# An antibody Fv against MshE

The target was the MSHA biogenesis protein MshE from Gammaproteobacteria.

Target sequence: MKASDIHIEPDDTVVRIRQRVDGVLQEHVMKEKRITSALVLRLKLMSGLDISEKRIPQDGRFSVRVANHDIDIRLSTLPTQFGESVVMRLLDQSAAAIVLTTRACLKKCLLVSAI

Starting Fv, each chain numbered sequentially: VH: DVQLQESGPSLVKPSQTLSLTCSVTGDSITKNSWSWIRKFPGNRLEYMGYVSVDGGASYNPSLKSRISITRDTSKNQYYLDLNSVTTEDTATYYCANQRGAYWGQGTLVTVSA VL: DIVLTQSPATLSVTPGNSVSLSCRASQSVEFLFHWYQQKSHESPRLLIKYISYPASGIPSRFSGSGSGTDFTLSINSVETEDFGMYFCQQRDSRIDTFGGGTKLEIK

Modelled complex:
Amino acid sequence: MKASDIHIEPDDTVVRIRQRVDGVLQEHVMKEKRITSALVLRLKLMSGLDISEKRIPQDGRFSVRVANHDIDIRLSTLPTQFGESVVMRLLDQSAAAIVLTTRACLKKCLLVSAI
Amino acid sequence: DVQLQESGPSLVKPSQTLSLTCSVTGDSITKNSWSWIRKFPGNRLEYMGYVSVDGGASYNPSLKSRISITRDTSKNQYYLDLNSVTTEDTATYYCANQRGAYWGQGTLVTVSA
Amino acid sequence: DIVLTQSPATLSVTPGNSVSLSCRASQSVEFLFHWYQQKSHESPRLLIKYISYPASGIPSRFSGSGSGTDFTLSINSVETEDFGMYFCQQRDSRIDTFGGGTKLEIK
């Protein structure tokens, strides 16, 4: 229950990926919104969401395997004026691998995206 | 139109494994995450767990040592196995999609000697 | 686990009157909060999703509101088909939980 949510929040020209780890906010700015749209699409597919519905909130769950450990992720989407905001909640608190799990999840989703 | 139907035994003896099938029609089970929920006598609902789009599963911690949720994509079915049942597992068992828009009719399973 | 406490346990109402059903959470819940109806001999039916969004096919007399720990389902002008059980659900914590239910019955 110390797992911080990962926020993927579109802005006018960029997308911000934020997570609080041990009370410290970590932020990555992605200047290519097209790459982030592909990430959001992939996350929605992995979670079983309706990819054509962008006007109401949705939520779903999926699991990823990281270093012999299955990590449950809850994904939720919220419509904003700049696109869909995404929150990922890591539900597995069995290890202090939250930072590792966060990066592994992002890497897995990004590696599947075509450029 | 998506429809779900539970099937399996209505009576199971203590210490045995309760096994249920959910048959899904109207869409592929690979496009959703699918849950099992049970309703005890007295109207208490308990979320048991799910199988995800990728085929991974996650369970209520209170059941984790006894529960397995699996699927067969060729039959468009997913399954509940609950091991080592007791009379406290007597409930109506429902299959449903993870977001709760589609539910089966429910099947009453009685655990009794 | 987030415990959801519904009140009252039973609510008797004359058709045509309006009612409100309460659900209180033991911890704050953001927006992953839903309401279900279950009539006798039927499976649960999703009524209101994400606090205030009607599910498909739900009559406009049903509405949801609330935030934090306090959530309300309102039924304007109750009809005879509305009698049955109502459950709240949260999906915000590690495991989904449901309230104990409110039985809506004819007065």
């Amino acid at each position: 229950m110390k797992a911080s949510d990962i926020h993927i929040e579109p802005d006018d020209t960029v997308v911000r990926i934020r997570q609080r780890v041990d009370g410290v906010l970590q932020e990555h700015v992605m200047k290519e919104k097209r790459i982030t749209s592909a990430l959001v699409l992939r996350l929605k597919l992995m979670s079983g969401l309706d990819i054509s519905e962008k006007r109401i909130p949705q939520d779903g769950r999926f699991s990823v395997r990281v270093a012999n450990h299955d990590i449950d992720i809850r994904l939720s989407t919220l419509p904003t004026q700049f696109g869909e905001s995404v929150v990922m909640r890591l539900l597995d608190q069995s290890a202090a691998a939250i930072v590792l799990t966060t990066r592994a999840c992002l890497k897995k989703c990004l590696l599947v995206s075509a450029i | 139109d998506v429809q779900l139907q539970e099937s399996g035994p209505s009576l199971v003896k203590p210490s045995q494994t309760l096994s249920l099938t959910c048959s899904v029609t109207g869409d592929s089970i690979t496009k959703n995450s699918w849950s099992w929920i049970r309703k005890f006598p007295g109207n208490r609902l308990e979320y048991m767990g799910y199988v995800s789009v990728d085929g991974g599963a996650s369970y209520n911690p209170s059941l984790k040592s006894r529960i397995s949720i699996t699927r067969d994509t060729s039959k468009n079915q997913y399954y509940l196995d609950l091991n080592s049942v007791t009379t406290e597992d007597t409930a109506t068992y429902y299959c449903a999609n993870q977001r709760g828009a589609y539910w089966g009719q429910g099947t009453l399973v009685t655990v009794s000697a | 686990d987030i415990v959801l406490t519904q009140s009252p346990a039973t609510l008797s109402v004359t058709p045509g009157n309006s009612v409100s059903l309460s659900c209180r959470a033991s911890q704050s819940v953001e927006f992953l909060f839903h309401w279900y109806q279950q009539k006798s001999h039927e499976s649960p039916r999703l009524l209101i999703k994400y606090i205030s969004y009607p599910a498909s096919g739900i009559p406009s007399r049903f509405s949801g509101s609330g935030s934090g720990t306090d959530f309300t389902l309102s039924i304007n002008s109750v009809e005879t088909e509305d009698f049955g059980m109502y459950f709240c659900q949260q999906r915000d914590s590690r495991i989904d939980t449901f309230g104990g239910g409110t039985k809506l019955e004819i007065k």

All structures and binding outcomes here were predicted by computation, not measured.

## CDR-H2 and the light-chain loops

The first variant, H:Y50P, scored level with the starting design, which remained the current lead. (H: and L: mark the antibody's heavy and light chains; residues without a prefix belong to the target.) In CDR-H2, H:Y50 had rested against R61, whereas proline only grazed it. Elsewhere, L:L32 gained contact with S76, while H:R99 and L:Y50 lost packing against D59. The aromatic ring at H:50 appeared to be dispensable in this pose.

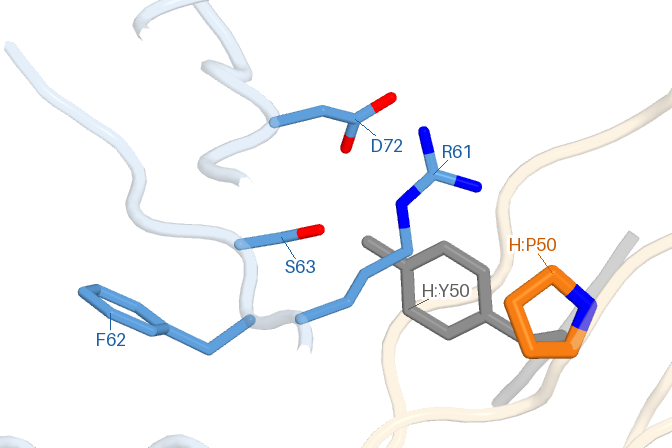
H:Y50P near target R61, F62, S63 and D72, with the old side chain in gray, the new one in orange and target residues in blue. Each close-up shows one of several predicted models, with close polar atoms joined by dashes; some don't hold up in repeat predictions, and the text doesn't count them.

L:R91A was predicted to destabilize the complex severely. This CDR-L3 arginine had formed a salt bridge with D59 and hydrogen-bonded to R74 through its own backbone, although it also sat near the like charge of R61. With alanine, no reliable pose emerged. The starting design may have needed the salt bridge more than it suffered from the repulsion.

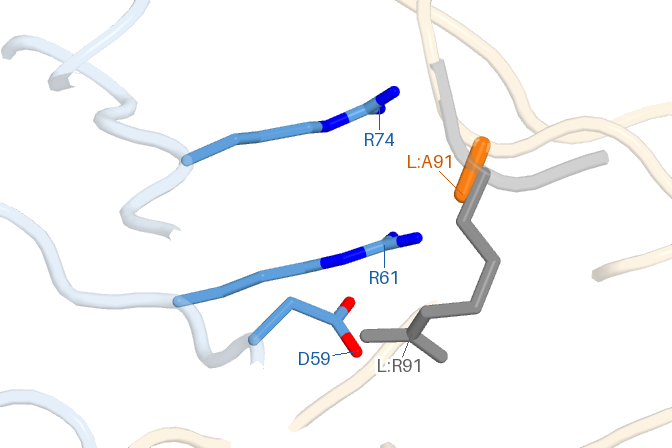
L:R91A with target D59, R61 and R74.

L:Y50F scored far below the lead. In CDR-L2, L:Y50 had lain along P57, Q58 and D59, hydrogen-bonding to the backbone and side chain of D59. The variant could not be placed on the target with confidence. Phenylalanine keeps the ring and lacks only the hydroxyl, so that polar group was probably central to the tyrosine's role.

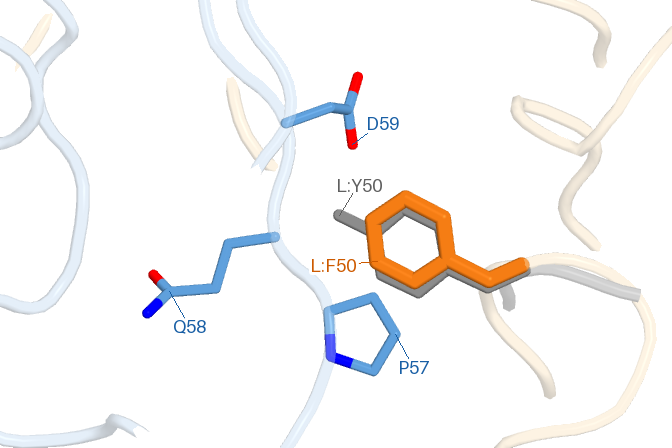
L:Y50F beside target P57, Q58 and D59.

The calculation strongly disfavored L:F31W/L:R94L. L:F31 in CDR-L1 had leaned against P57 and S76, and L:R94 in CDR-L3 against L91. A larger ring might have crowded the first site, and leucine removed a charge and shortened the reach at the second. Without a trustworthy pose or separate tests, neither mutation could be singled out.

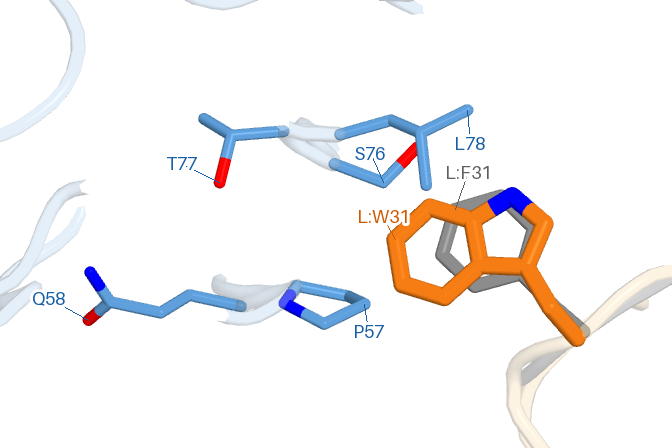
L:F31W among target P57, Q58, S76, T77 and L78.

L:Y50I was predicted to diminish binding sharply, and its placement was uncertain. Isoleucine is hydrophobic, but it offers neither a flat face for the P57–D59 stretch nor a hydrogen-bond donor for D59. Together with the phenylalanine result, this suggested that nonpolar bulk could not stand in for the tyrosine.

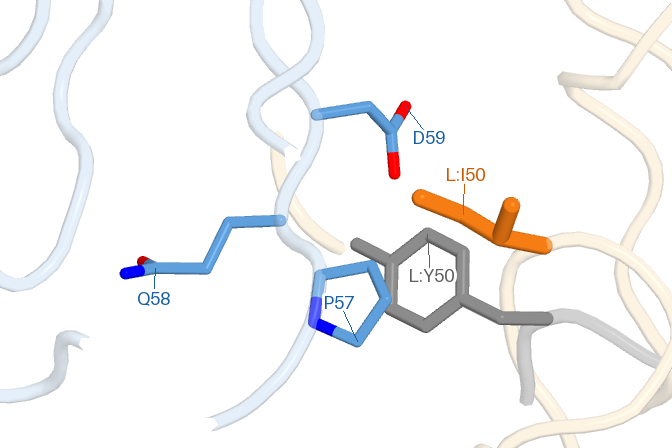
L:Y50I next to target P57, Q58 and D59.

## The loops facing target residues 47–63

With H:S33V/H:S52D, the modelled interface improved, and this variant became the current lead. H:S52 in CDR-H2 had only skimmed R61, F62 and S63; aspartate lay against F62 and hydrogen-bonded to the S63 backbone. A carboxylate is a good acceptor for an exposed backbone NH on a strand. In CDR-H1, valine remained as marginal as the serine had been, brushing S47, R61 and now G48.

Nearby, H:Y47 gained a hydrogen bond to R61, and H:Y50 and H:S58 settled against D72, though some packing by H:Q98, H:R99 and L:L32 was lost. The aspartate offered the more visible explanation, but the mutations were not tested apart, and both were carried forward.

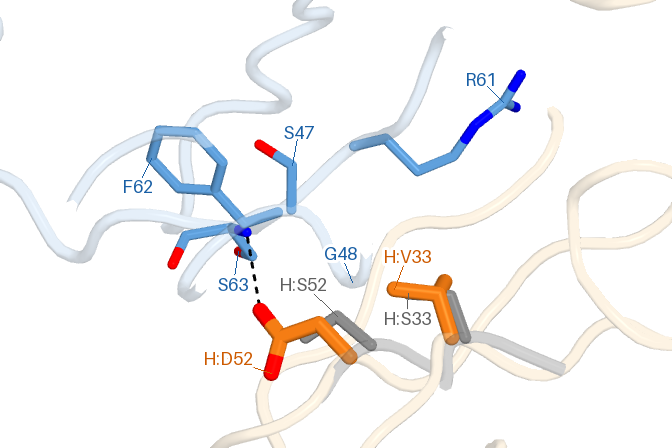
H:S33V/H:S52D with target S47, G48, R61, F62 and S63.

H:R99I scored far below the new lead. This CDR-H3 arginine had hydrogen-bonded to the backbone of G48 and D59. Arginine's long side chain ends in donors well suited to backbone carbonyls, while isoleucine is short and nonpolar. Losing that reach and polarity may explain why the variant found no dependable pose.

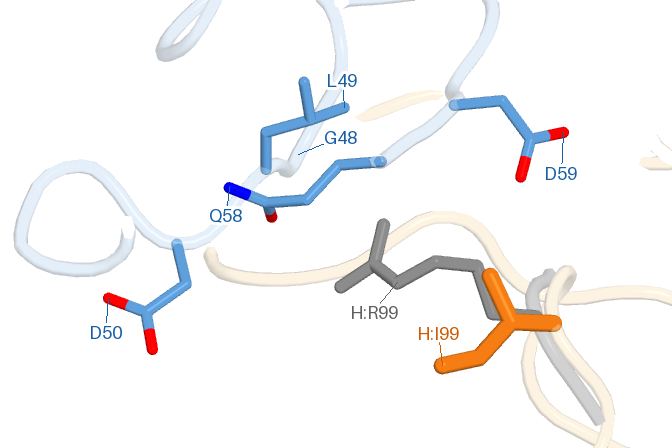
H:R99I laid onto the earlier design's pose, with target G48, L49, D50, Q58 and D59.

L:L32W/L:Y50W was predicted to destabilize the complex. In CDR-L1, L:L32 had simply touched D59, whereas tryptophan hydrogen-bonded to D59 and S76 and spread across R74, L75, V87 and R89. L:W50, however, left the tyrosine's place along P57–D59 for S76 and L78. H:Q98 lost its hydrogen bonds to the S47 and R61 backbone, and H:R99 lost its bond to the D59 backbone. The added surface apparently did not make up for the rearrangement.

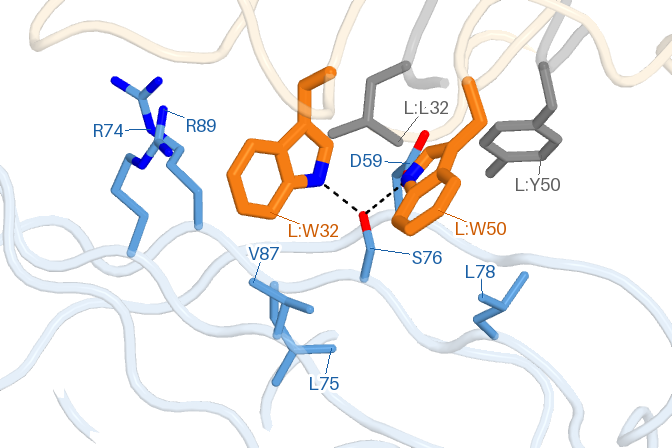
L:L32W/L:Y50W amid target D59, R74, L75, S76, L78, V87 and R89.

The CDR-H2 pair H:Y50T/H:G56P was heavily disfavored and yielded no credible pose. In this lead, H:Y50 had a larger role than at the start, contacting R61, F62 and D72 and hydrogen-bonding to D72 and the F62 backbone. H:G56 lay at the fringe, near S63. Threonine may have been too short to take over, or proline may have distorted a loop that needed glycine's flexibility.

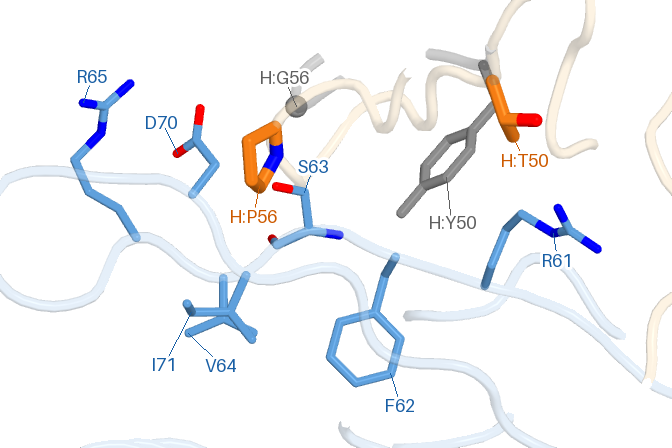
H:Y50T/H:G56P laid onto the earlier design's pose, with target R61, F62, S63, V64, R65, D70 and I71.

H:Q98G was predicted to diminish binding greatly, leaving the complex without a well-defined arrangement. The glutamine had sat against G60 and hydrogen-bonded to the backbone of S47 and R61, linking a target helix and strand. Glycine removes the whole side chain and could also have loosened the short CDR-H3 loop.

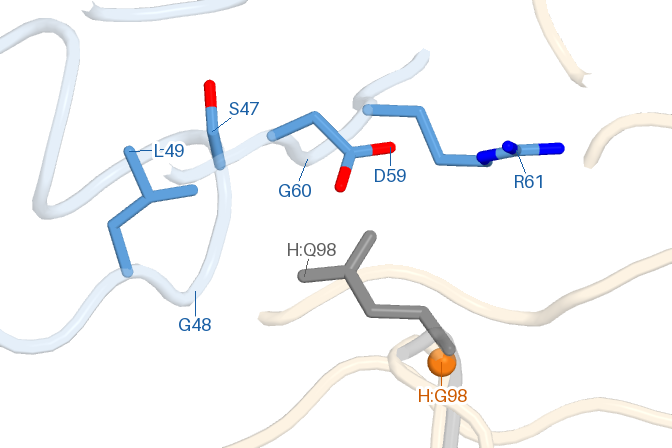
H:Q98G laid onto the earlier design's pose, with target S47, G48, L49, D59, G60 and R61.

## CDR-L3, CDR-H3 and the target's charged strands

L:R91A, now made in the lead carrying H:S33V/H:S52D, left predicted binding essentially unchanged and was not retained. The salt bridge with D59 disappeared, but so did the close approach to R61, and the alanine's backbone hydrogen-bonded to R74. H:Q98 traded its bonds to the S47 and R61 backbone for one to D59, and it and H:V33 moved against R61.

The same mutation had been very costly in the starting design. The altered heavy chain may have made the pose less dependent on this salt bridge, which illustrates why a result from one background need not hold in another.

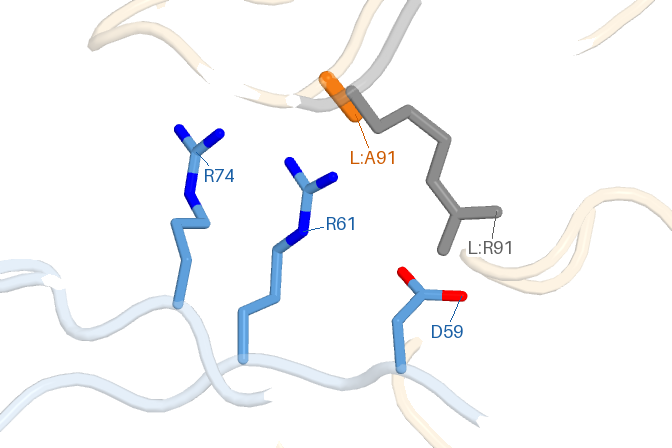
L:R91A shown alongside target D59, R61 and R74.

L:D92F/L:I95P scored far below the lead and gave no convincing pose. L:D92 had held R89 through a salt bridge and a hydrogen bond from its own backbone, while L:I95 made only glancing contact with R74. Phenylalanine removed a negative charge facing an arginine, and proline could have reshaped CDR-L3. Either might have been responsible.

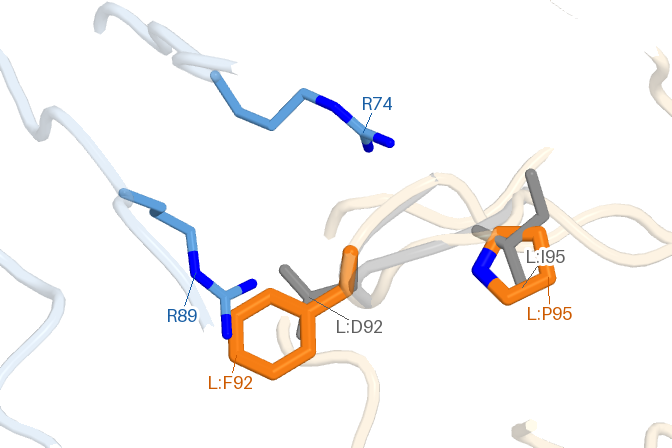
L:D92F/L:I95P laid onto the earlier design's pose, with target R74 and R89.

H:Q98S/L:D96L was strongly disfavored as well, with the binding geometry unresolved. Serine is polar but was probably too short to reach S47 and R61 as glutamine had. L:D96 had formed salt bridges with R61 and R74, and leucine would leave those neighboring positive charges without their shared partner. The contribution of each mutation remained unknown.

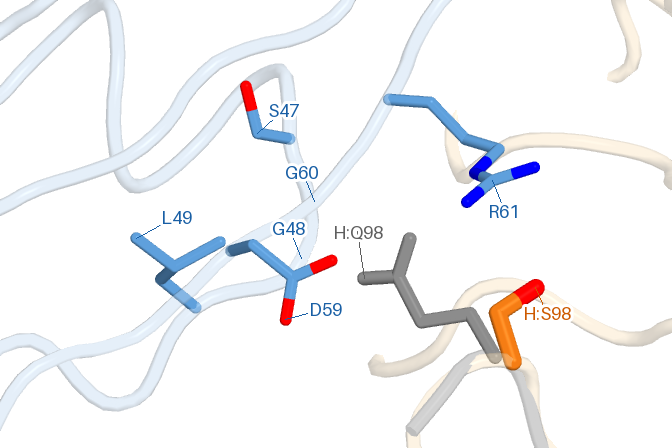
H:Q98S laid onto the earlier design's pose, with target S47, G48, L49, D59, G60 and R61.

## Around target M46 and D59

The modelled interface deteriorated greatly with H:V53F/L:Y50A. In CDR-H2, phenylalanine touched M46 just as valine had. L:A50 kept contact with P57 but lost Q58 and D59, hydrogen bonds included. H:Y47 and H:Q98 also lost hydrogen bonds, although H:Y50 gained one to S63. The earlier L:Y50 variants made the alanine the likelier cause, but an effect of H:V53F could not be excluded.

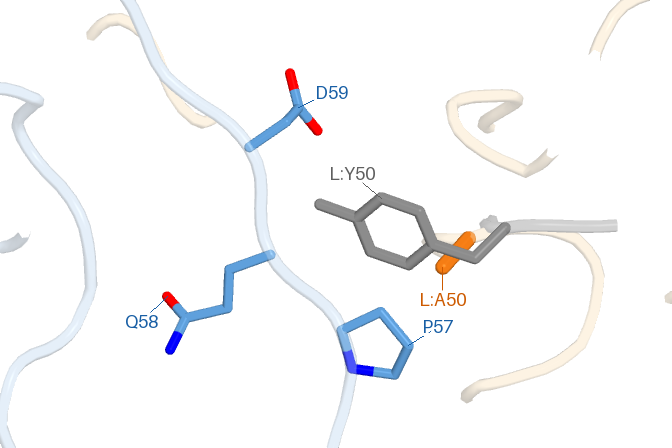
L:Y50A facing target P57, Q58 and D59.

L:L32A scored about the same as the lead and was not carried forward. Alanine still touched D59, so leucine's extra bulk seemed to add little. Other contacts shifted in both directions: H:V33 reached S47 and G48, and H:R99 reached D50, while H:Y50 and H:S58 lost packing against D72 and H:Y47 lost its hydrogen bond to R61.

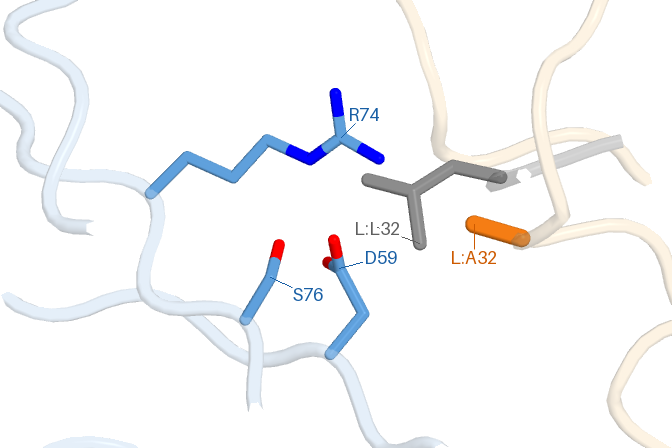
L:L32A near target D59, R74 and S76.

L:Y50W alone was predicted to destabilize the complex severely. This time tryptophan stayed along P57–D59 and hydrogen-bonded to the D59 side chain, but the bond to the D59 backbone was gone. H:Q98 again lost its bonds to the S47 and R61 backbone, and H:R99 its bond to D59. A larger ring with a differently placed donor apparently could not reproduce the tyrosine's geometry. Since L:L32W/L:Y50W had fallen less far from the same lead, L:W32 may have partly compensated in that pair.

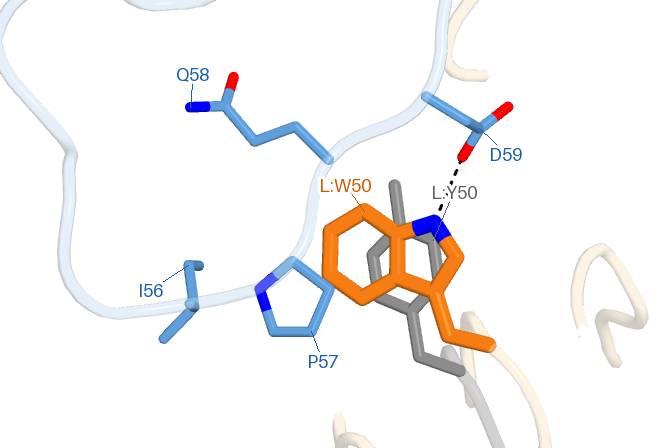
L:Y50W with target I56, P57, Q58 and D59.

## CDR-H2 and CDR-H1

H:Y50E was predicted to diminish binding. Glutamate kept contact with R61 and formed a salt bridge with it, but gave up the tyrosine's packing and hydrogen bonds at F62 and D72. H:S58 also lost packing against D72. The salt bridge apparently did not repay these losses, and a new negative charge near D72 may have been unfavorable. Proline had been tolerated here only in the starting design, where the tyrosine did less.

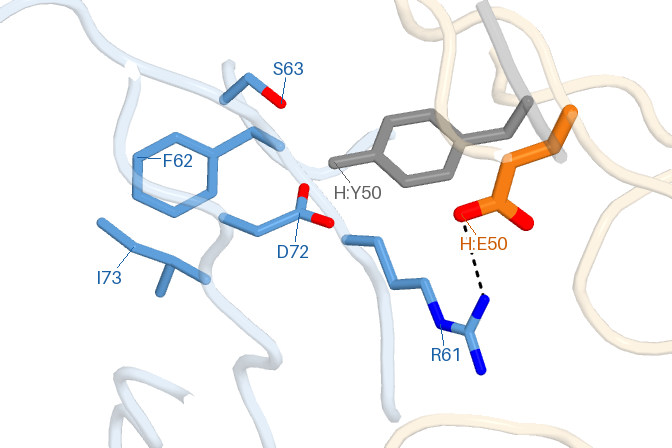
H:Y50E beside target R61, F62, S63, D72 and I73.

H:N32E was predicted to boost binding and became the current lead. This CDR-H1 position made only faint contact with G48, whether as asparagine or glutamate. H:V33 and H:Q98 gained packing against R61, while H:Q98 lost contact with G60 and its bonds to the S47 and R61 backbone, so those bonds were evidently not essential. The direct contacts did not explain the gain; a shift in the loop or a longer-range charge effect was possible.

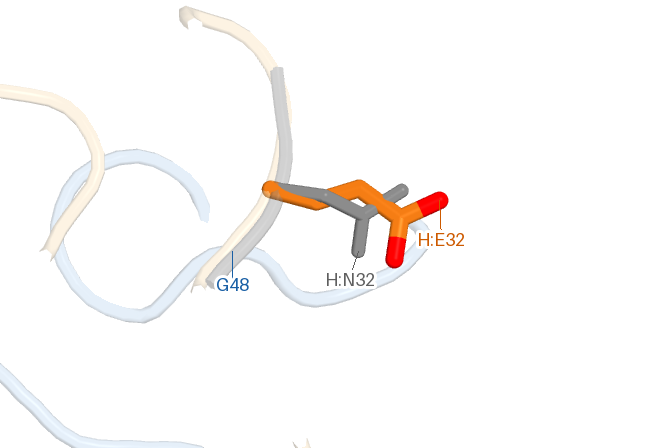
H:N32E near target G48.

## The complex as a whole

The best design carried H:N32E/H:S33V/H:S52D. It scored far above the starting design, and its interface was predicted with moderate confidence.

Final Fv: VH: DVQLQESGPSLVKPSQTLSLTCSVTGDSITKEVWSWIRKFPGNRLEYMGYVDVDGGASYNPSLKSRISITRDTSKNQYYLDLNSVTTEDTATYYCANQRGAYWGQGTLVTVSA VL: DIVLTQSPATLSVTPGNSVSLSCRASQSVEFLFHWYQQKSHESPRLLIKYISYPASGIPSRFSGSGSGTDFTLSINSVETEDFGMYFCQQRDSRIDTFGGGTKLEIK

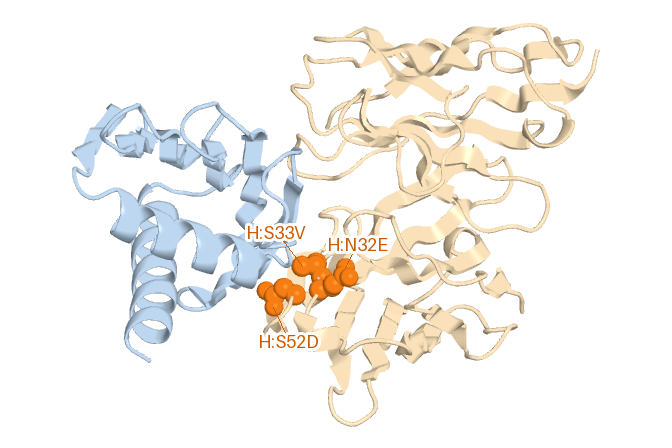
The whole final complex, with the target in pale blue, the binder in pale orange and side chains that differ from the start as orange spheres.

## What MshE wants from a binder

The predictions favored tyrosine at L:50 most clearly, with its ring along P57–D59 and its hydroxyl available to D59. Every replacement tried was disfavored, even phenylalanine and tryptophan. In CDR-H3, they favored long polar side chains: glutamine at H:98, which ended up hydrogen-bonded to D59 and resting against R61, and arginine at H:99, which reached the G48 backbone.

The target's R61, R74 and R89 were met by aspartates at L:96 and L:92. The predictions supported keeping these charges, although each was removed only alongside another mutation. In CDR-H2, the favored arrangement had tyrosine at H:50 spanning R61, F62 and D72, and aspartate at H:52 meeting the S63 backbone. That aspartate was favored jointly with valine at H:33, and glutamate at H:32 added a further predicted gain. L:32 and L:91 each tolerated alanine once H:S33V/H:S52D was present.

Overall, the predictions favored polar groups placed precisely against the target's exposed backbone and charges. They argued against replacing such groups with nonpolar side chains, truncating the CDR-H3 contacts, or trading a well-seated tyrosine for extra bulk or a salt bridge.